Antibody mutations against a G39P domain protein

The target is the replicative helicase inhibitor G39P N-terminal domain-containing protein.

Target sequence: MDKAEVLDLLIEIKENYPQFDVSEENIDRHMKYLHDFPFEAARQNLQEHVRTGKWPPNIAEIRGNMGDQEARQREIDETQAYLRQREANRAKATLPPPGWKDGLLAKLRDS

Starting Fv, numbered sequentially along each chain: VH: QVQLVESGGGVVQPGRSLRLSCAASGFTISNYGMHWVRQAPGKGLEWVAVIRYYRGKKYSVDSVKGRFTISRDNSKNTLFLQMNSLRAEDTAVYYCAKLLRPYLLFGAMDVWGQGTTVTVSS VL: QSVLTQPPSVSAAPGQKVTISCSGSSSISSLNLISWYQQLPGTAPKLLIYDDDKRASGIPDRFSGSKSGTSTTLGITGLQTGDEADYYCGTHLINTFTNVFGGGTKLTVL

Backbone model:
């Protein structure tokens, strides 16, 4: 996620939560923890959060389930590399296909 | 080839209405923020209004609030500016412009039309 | 007064370098992303620079943007007579969700 995309998210948060802090310090903090996260997923998570959330989302809520799946996939990849190095054993664990939750949300929007 | 073509300008008396159109080609208008920007004779650029890609949220400069309404028809890939209660100070060339990136709320305007002239005089 | 302030005019000889400043009022932070536009006489504006320092597609590298604090600068090197135009900076106003342009700078190539 680049600076323009991070600022776009934070301005949308400010628009929906007028007391949200858009200081340089807070924008730099969001840049640090969101630069590695996809904009489209963050945007969808924010737009869903705004439907029901009373408070501005924190970084974890902006990352949502996609962030958790990315961390789990990295752990699975590391395990598979270790097993291949040792005995050419195939890893049995796989993550659910990316976008499973997004597909469900899309179906709910269309109904 | 991405293109914007404005139309609907003309000479009108104060208090009358005009509707400007901006026909877009080469891109899908509903994926982008779309803007109107005006320029009075011999003056600088003045931003007028935006309609966003998301939920069609609209914002405008204070001097036109309650008088001008930005809108779009996605099936015709066309942007509009409805201008009511026109005043002499609304005299300008009116440009439509496309936001550079799709699915963003703000940013630079990369494609501009050639403008349509509105003259408000008695 | 203006949220974005530009000098009314600048001038330089062909082949020289010129800079055009865009200074933000107290409502503009160092994090506002600035764009630059060229308007040749009788034509629509053309995007030169976006996001402070990124060149738009097809813009030669003798056009550059830079930012220091709340002040942003358009630089033009190797000036040509065809660069004679009005130049505008623009940005988004975070608190009102609107946009603003600077007053413009007339560049004369002598």
């Amino acid at each position: 996620m680049d600076k323009a995309e991070v600022l776009d998210l934070l301005i949308e948060i400010k628009e929906n939560y007028p007391q949200f802090d858009v200081s340089e310090e807070n924008i730099d903090r969001h840049m640090k923890y969101l630069h590695d996260f996809p904009f489209e997923a963050a945007r969808q998570n924010l737009q869903e959060h705004v439907r029901t959330g009373k408070w501005p989302p924190n970084i974890a809520e902006i990352r949502g389930n996609m962030g958790d799946q990315e961390a789990r996939q990295r752990e699975i990849d590391e395990t598979q590399a270790y097993l291949r190095q040792r005995e050419a054993n195939r890893a049995k664990a796989t993550l659910p296909p990316p976008g499973w939750k997004d597909g469900l949300l899309a179906k709910l929007r269309d109904s | 080839q991405v293109q914007l073509v404005e139309s609907g300008g003309g000479v009108v008396q104060p208090g009358r209405s005009l509707r400007l159109s901006c026909a877009a080609s080469g891109f899908t208008i509903s994926n982008y923020g779309m803007h109107w920007v005006r320029q009075a004779p011999g003056k600088g650029l003045e931003w007028v209004a935006v309609i966003r890609y998301y939920r069609g949220k609209k914002y405008s400069v204070d001097s036109v609030k309650g008088r001008f309404t930005i809108s779009r028809d996605n099936s015709k890939n066309t942007l509009f500016l409805q201008m009511n209660s026109l005043r002499a100070e609304d005299t300008a060339v009116y440009y439509c412009a496309k936001l550079l990136r799709p699915y963003l709320l703000f940013g630079a305007m990369d494609v501009w039309g050639q403008g349509t002239t509105v003259t408000v005089s008695s | 007064q203006s949220v974005l302030t530009q000098p009314p005019s600048v001038s330089a000889a062909p082949g020289q370098k010129v800079t055009i400043s865009c200074s933000g009022s107290s409502s503009i932070s160092s994090l506002n992303l600035i764009s630059w536009y060229q308007q040749l006489p009788g034509t629509a504006p053309k995007l030169l620079i976006y996001d402070d320092d990124k060149r738009a597609s097809g813009i030669p590298d003798r056009f550059s943007g830079s930012k220091s604090g709340t002040s942003t600068t358009l630089g033009i090197t190797g000036l040509q007579t065809g660069d004679e135009a009005d130049y505008y900076c623009g940005t988004h106003l975070i608190n009102t969700f609107t946009n603003v342009f600077g007053g413009g700078t007339k560049l004369t190539v002598l």

All structures and binding outcomes described here are computed predictions, not measurements.

Q: VH Tyr59 hydrogen-bonds to target Glu15, while VH Leu105 lies against target Asp8 and Glu12, its backbone hydrogen-bonded to Asp8. What does VH Y59A + L105Y do?

A: The mutant comes out behind in the prediction. VH Tyr105 keeps the leucine's contacts and adds a hydrogen bond to Glu12, but VH Ala59 cannot reach Glu15. That loss is the likelier cause, though the pairing leaves it unproven.

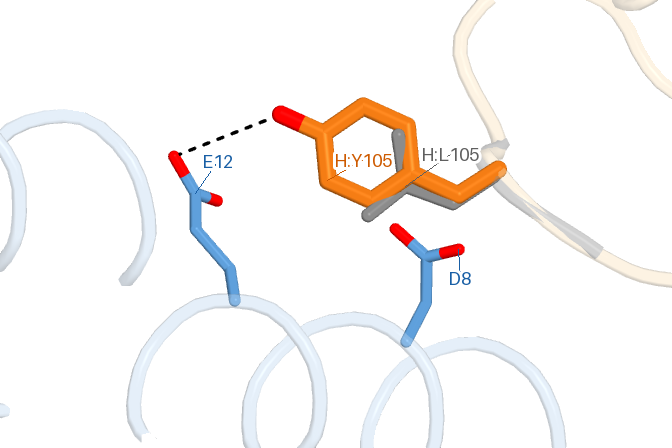
VH L105Y near target Asp8 and Glu12, with the old binder overlaid on the new pose (old side chain gray, new orange, target residues blue). Only one of the repeated predictions is pictured each time, with dashes for its possible hydrogen bonds; only those that persist from model to model count as bonds in the text.

Q: VH Tyr54 rests against target Gln47. How does VH Y54M fare?

A: Predicted binding is about the same. The methionine makes no steady contact, suggesting that touching Gln47 from here contributes little.

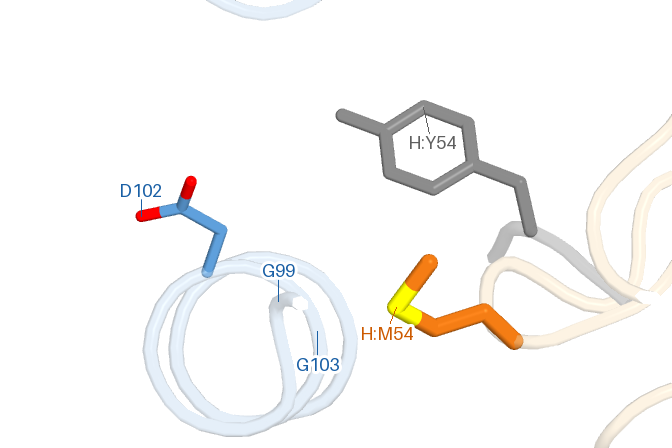
VH Y54M with target Gly99, Asp102 and Gly103, the old binder overlaid on the new pose.

Q: What about VL F97Y, where the phenylalanine contacts target Ile11, Lys14 and Glu15?

A: It comes out level in the prediction. VL Tyr97 loses Lys14 but still covers Ile11 and Glu15, so the shared aromatic ring probably does most of the work.

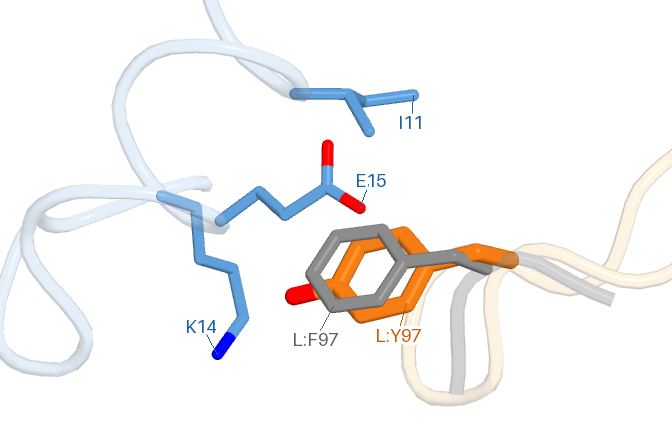
VL F97Y beside target Ile11, Lys14 and Glu15.

Q: What happens when VH L105F replaces the leucine lying against target Asp8 and Glu12?

A: Predicted binding hardly changes. The phenylalanine keeps both contacts and the backbone bond to Asp8, and a shift in pose brings VL Leu31 against target Asp28 and Met31. Extra bulk seems to offer no net benefit.

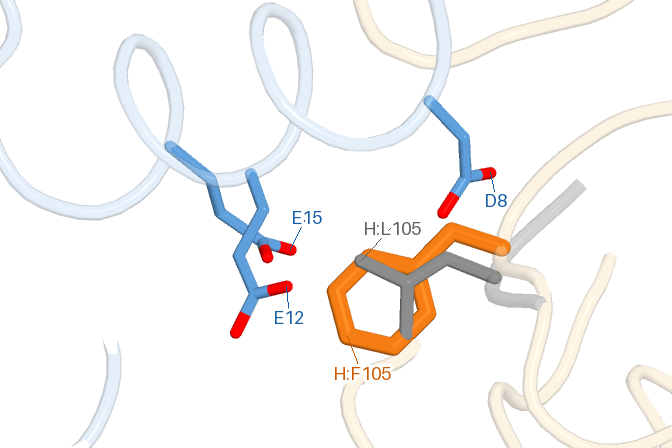
VH L105F beside target Asp8, Glu12 and Glu15.

Q: And VH L105S, which swaps the same leucine for a small polar residue?

A: This too is level in the prediction. The serine gives up the packing but retains the backbone bond to target Asp8, which may matter more. New contacts could also compensate: VH Tyr54 hydrogen-bonds to target Gln47, VH Leu104 meets target Glu5, and VL Leu31 meets target Asp28.

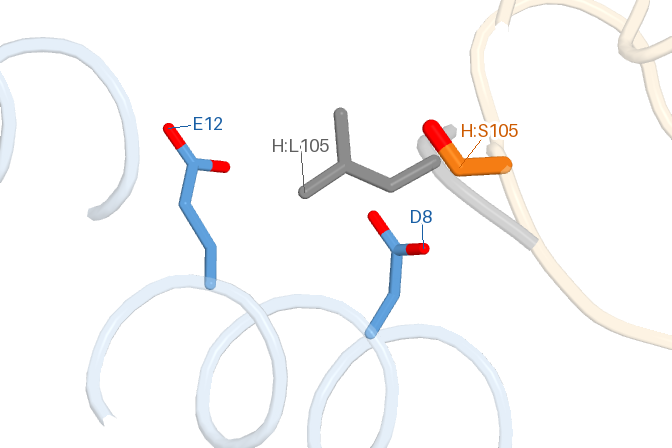
VH L105S beside target Asp8 and Glu12.

Q: VL Leu31, in CDR-L1, sits against target Glu24 and Ile27. What does VL L31V do?

A: It is predicted to boost binding, and the mutant replaces the start as the best design so far. Valine touches the same residues, so the contacts do not explain the gain. A shorter, less flexible side chain may fit this helix more easily.

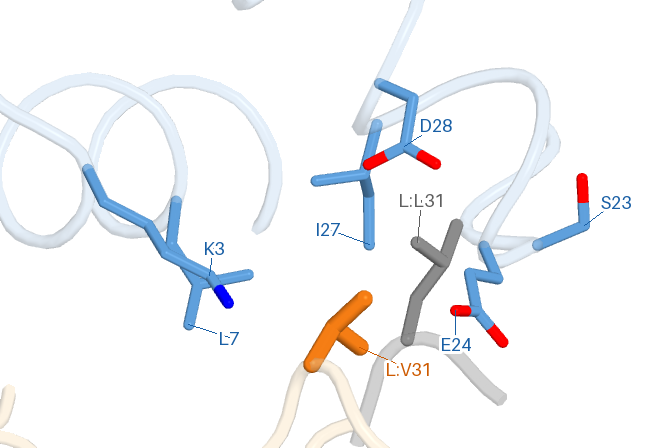
VL L31V among target Lys3, Leu7, Glu24, Ile27 and Asp28.

Q: VH Tyr32 has no steady target contact, and VH Tyr53 only grazes target Arg43 and Gln47. What follows from removing their hydroxyls with VH Y32F + Y53F?

A: Predicted binding matches the best design so far. VH Phe32 stays out of contact and VH Phe53 settles against Arg43, while VH Tyr54 leaves Gln47, possibly an even trade.

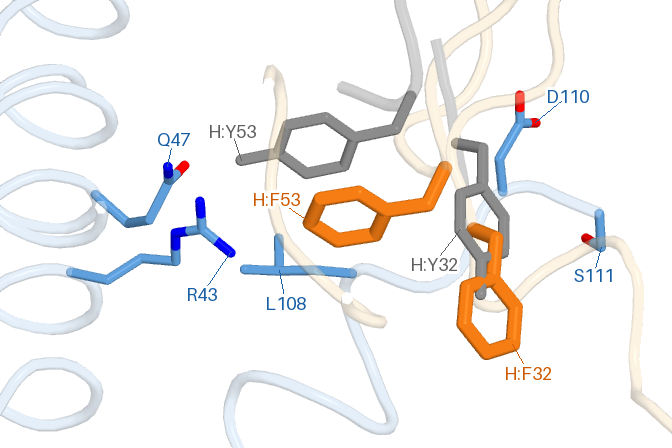
VH Y32F + Y53F with target Arg43, Gln47, Leu108, Asp110 and Ser111.

Q: How does VH Y59R + L105H fare, replacing the tyrosine bonded to target Glu15 and the leucine on target Asp8 and Glu12?

A: It is an equivalent predicted binder. VH Arg59 and VH Lys57 form salt bridges with Glu15, and VH His105 keeps the leucine's contacts while hydrogen-bonding to Glu12. Target Leu7 exchanges VH Phe106 for VL His92. Unlike alanine, arginine still gives Glu15 a polar partner, which may explain its tolerance.

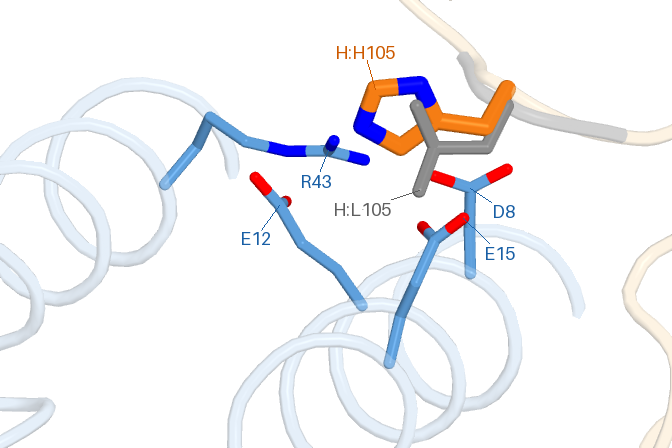
VH L105H near target Asp8, Glu12, Glu15 and Arg43.

Q: What does VH Y53F do alone, given the tyrosine's faint contact with target Arg43 and Gln47?

A: The prediction stays about level. VH Phe53 again leans on Arg43. In a shifted pose, VH Lys57 pairs with target Glu15 and VL His92 reaches target Leu7, while VH Tyr54 and Tyr59 lose their packing against Gln47 and Glu15. These changes may cancel out.

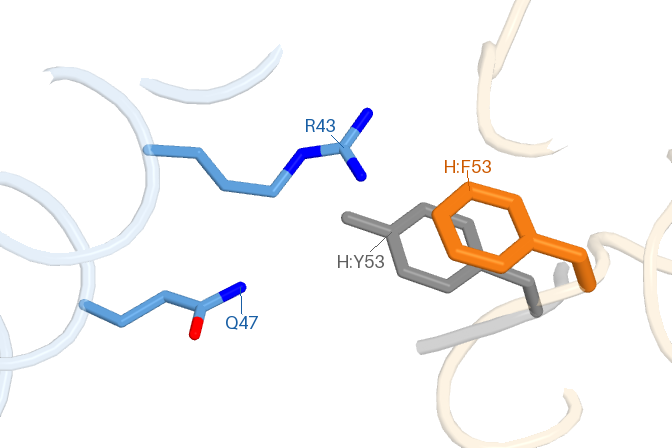
VH Y53F beside target Arg43 and Gln47.

Q: VH Asn31, in CDR-H1, makes no lasting target contact. What about VH N31Q?

A: Predicted binding is essentially unchanged. The longer amide also finds no steady partner, probably because it lies outside the interface.

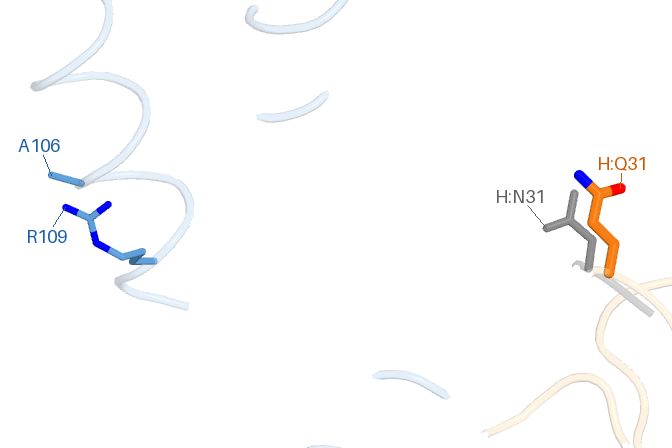
VH N31Q with target Ala106 and Arg109.

Q: VH Leu105 touches target Glu12 and bonds to Asp8 through its backbone, and VL Phe97 covers target Ile11, Lys14 and Glu15. What does VH L105P + VL F97R do?

A: The mutant falls far behind in the prediction. No pose is reliable enough to read contacts from. Proline lacks a backbone NH to donate to Asp8, and arginine puts charge where a ring covers Ile11, so either or both could be responsible.

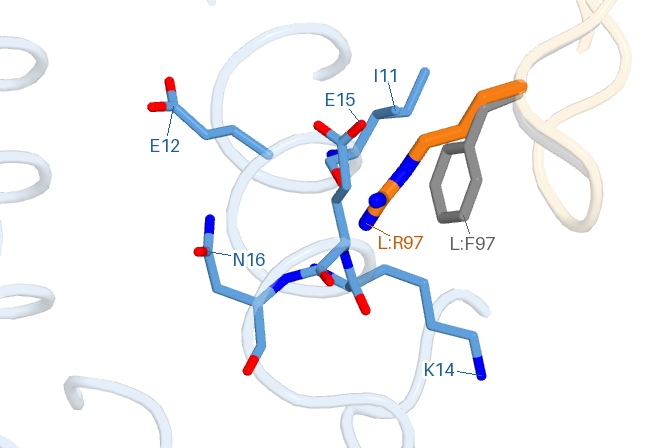
VL F97R overlaid on the earlier design's pose, near target Ile11, Glu12, Lys14, Glu15 and Asn16.

Q: VH Phe106, in CDR-H3, contacts target Leu7, Asp8 and Ile11, with a backbone bond to Asp8. How does VH F106R fare?

A: It is a better predicted binder and becomes the best design so far. The arginine keeps only the backbone bond and the Ile11 contact. The pose shifts, bringing VH Leu105 onto Ile11 and VL Ile94 onto target Leu10, while VH Tyr54 loosens from target Gln47. The new hydrophobic packing may help, as may positive charge near an acidic helix, although the arginine forms no salt bridge.

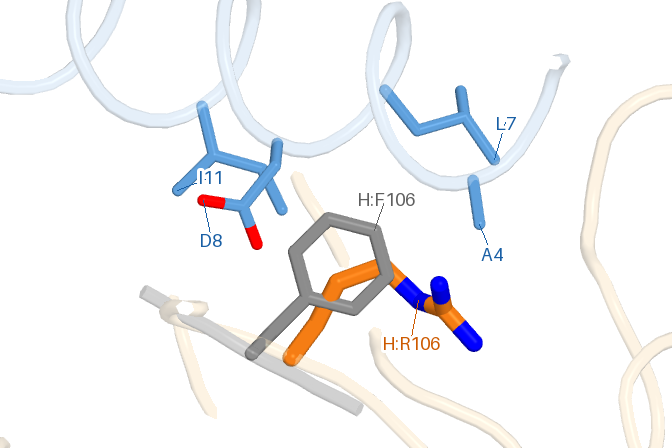
VH F106R beside target Ala4, Leu7, Asp8 and Ile11.

Q: VH Tyr54 now just brushes target Glu12 and Gln47, and VL His92 touches target Ile11. What comes of VH Y54D + VL H92Y?

A: The pair is predicted to diminish binding. VL Tyr92 stays on Ile11, and VH Asp54 has no steady contact. The pose moves: VH Arg52 switches from target Glu15 to Glu12, close to the like-charged target Arg43. VH Tyr53 gains contact with Arg43, but VH Tyr103 loses its backbone bond there, and VH Leu105 stops packing against target Asp8. The added negative charge may drive this rearrangement, though neither mutation is isolated.

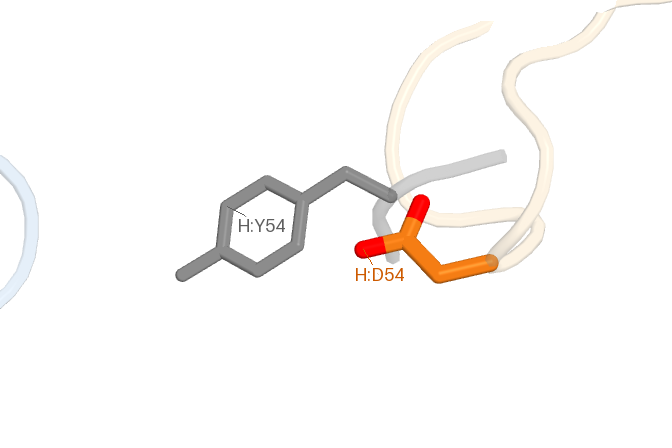
VH Y54D, the old binder overlaid on the new pose, with no target residue near enough to draw.

Q: VL Asn95 skims target Lys14 and Val22, and VL Phe97 lies on target Ile11, Lys14 and Glu15. What about VL N95S + F97R?

A: This is a far poorer predicted binder. VL Ser95 has no steady contact. VL Arg97 gains a salt bridge to Glu15 and a hydrogen bond to its backbone, but abandons Ile11 and Lys14. As the pose shifts, VH Tyr59 loses its Glu15 bond, VH Leu105 leaves Ile11, VL Val31 trades target Glu24 for Ile11, and VH Tyr54 regains target Gln47. Both mutants containing F97R drop sharply, which suggests that the ring matters without proving it.

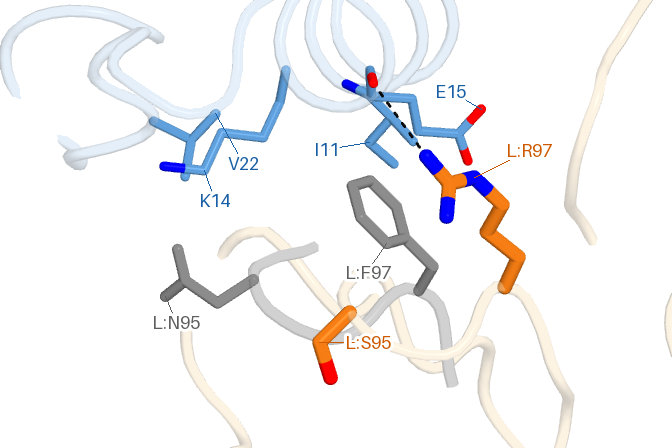
VL N95S + F97R near target Ile11, Lys14, Glu15 and Val22.

Q: VH Arg106 bonds to target Asp8 through its backbone and, like VL His92, touches target Ile11. What does VH R106H + VL H92Y do?

A: It comes out ahead in the prediction, and both mutations are kept. VH His106 loses that bond but hydrogen-bonds to the backbone of target Ala4 and nestles against Ala4, Leu7, Asp8 and Ile11. VL Tyr92 remains on Ile11. A compact ring that both packs and hydrogen-bonds plausibly suits this site, but the credit belongs to the pair.

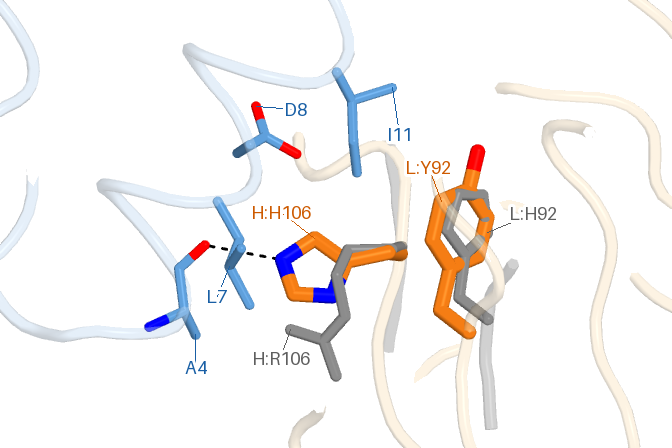
VH R106H + VL H92Y beside target Ala4, Leu7, Asp8 and Ile11.

The best design overall carries VH F106H + VL L31V + VL H92Y. It is a far better predicted binder than the start, with a confidently modelled interface.

Final sequence: VH: QVQLVESGGGVVQPGRSLRLSCAASGFTISNYGMHWVRQAPGKGLEWVAVIRYYRGKKYSVDSVKGRFTISRDNSKNTLFLQMNSLRAEDTAVYYCAKLLRPYLLHGAMDVWGQGTTVTVSS VL: QSVLTQPPSVSAAPGQKVTISCSGSSSISSVNLISWYQQLPGTAPKLLIYDDDKRASGIPDRFSGSKSGTSTTLGITGLQTGDEADYYCGTYLINTFTNVFGGGTKLTVL

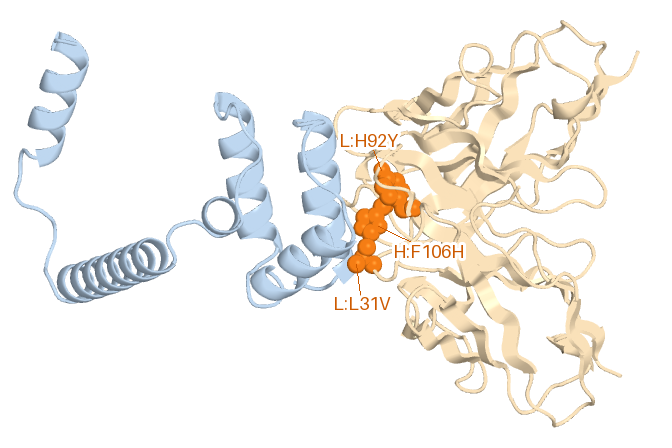
The final complex, with the target pale blue, the binder pale orange and side chains that differ from the start as orange spheres.

Q: What does this target want from a binder?

A: The predictions favor covering the hydrophobic strip at target Ala4, Leu7 and Ile11 with VH His106 and nonpolar or aromatic side chains at VL Leu33, Tyr92, Ile94 and Phe97. Nearby, they prefer valine to leucine at VL 31, against target Glu24 and Ile27, and VH Leu104 covers target Phe39.

They also favor polar partners for the surrounding acids: VH Arg101 for target Asp2 and Glu5, VH Arg52 and Tyr59 for target Glu15, VL Ser30 for target Glu24, and the VH 105 backbone for target Asp8. Side-chain size at VH 105 seems flexible, and conservative changes at VH 31, 32 and 53 make little difference.

On evidence from paired mutations only, the predictions disfavor alanine at VH 59, proline at VH 105, aspartate at VH 54 and, above all, arginine in place of the ring at VL 97.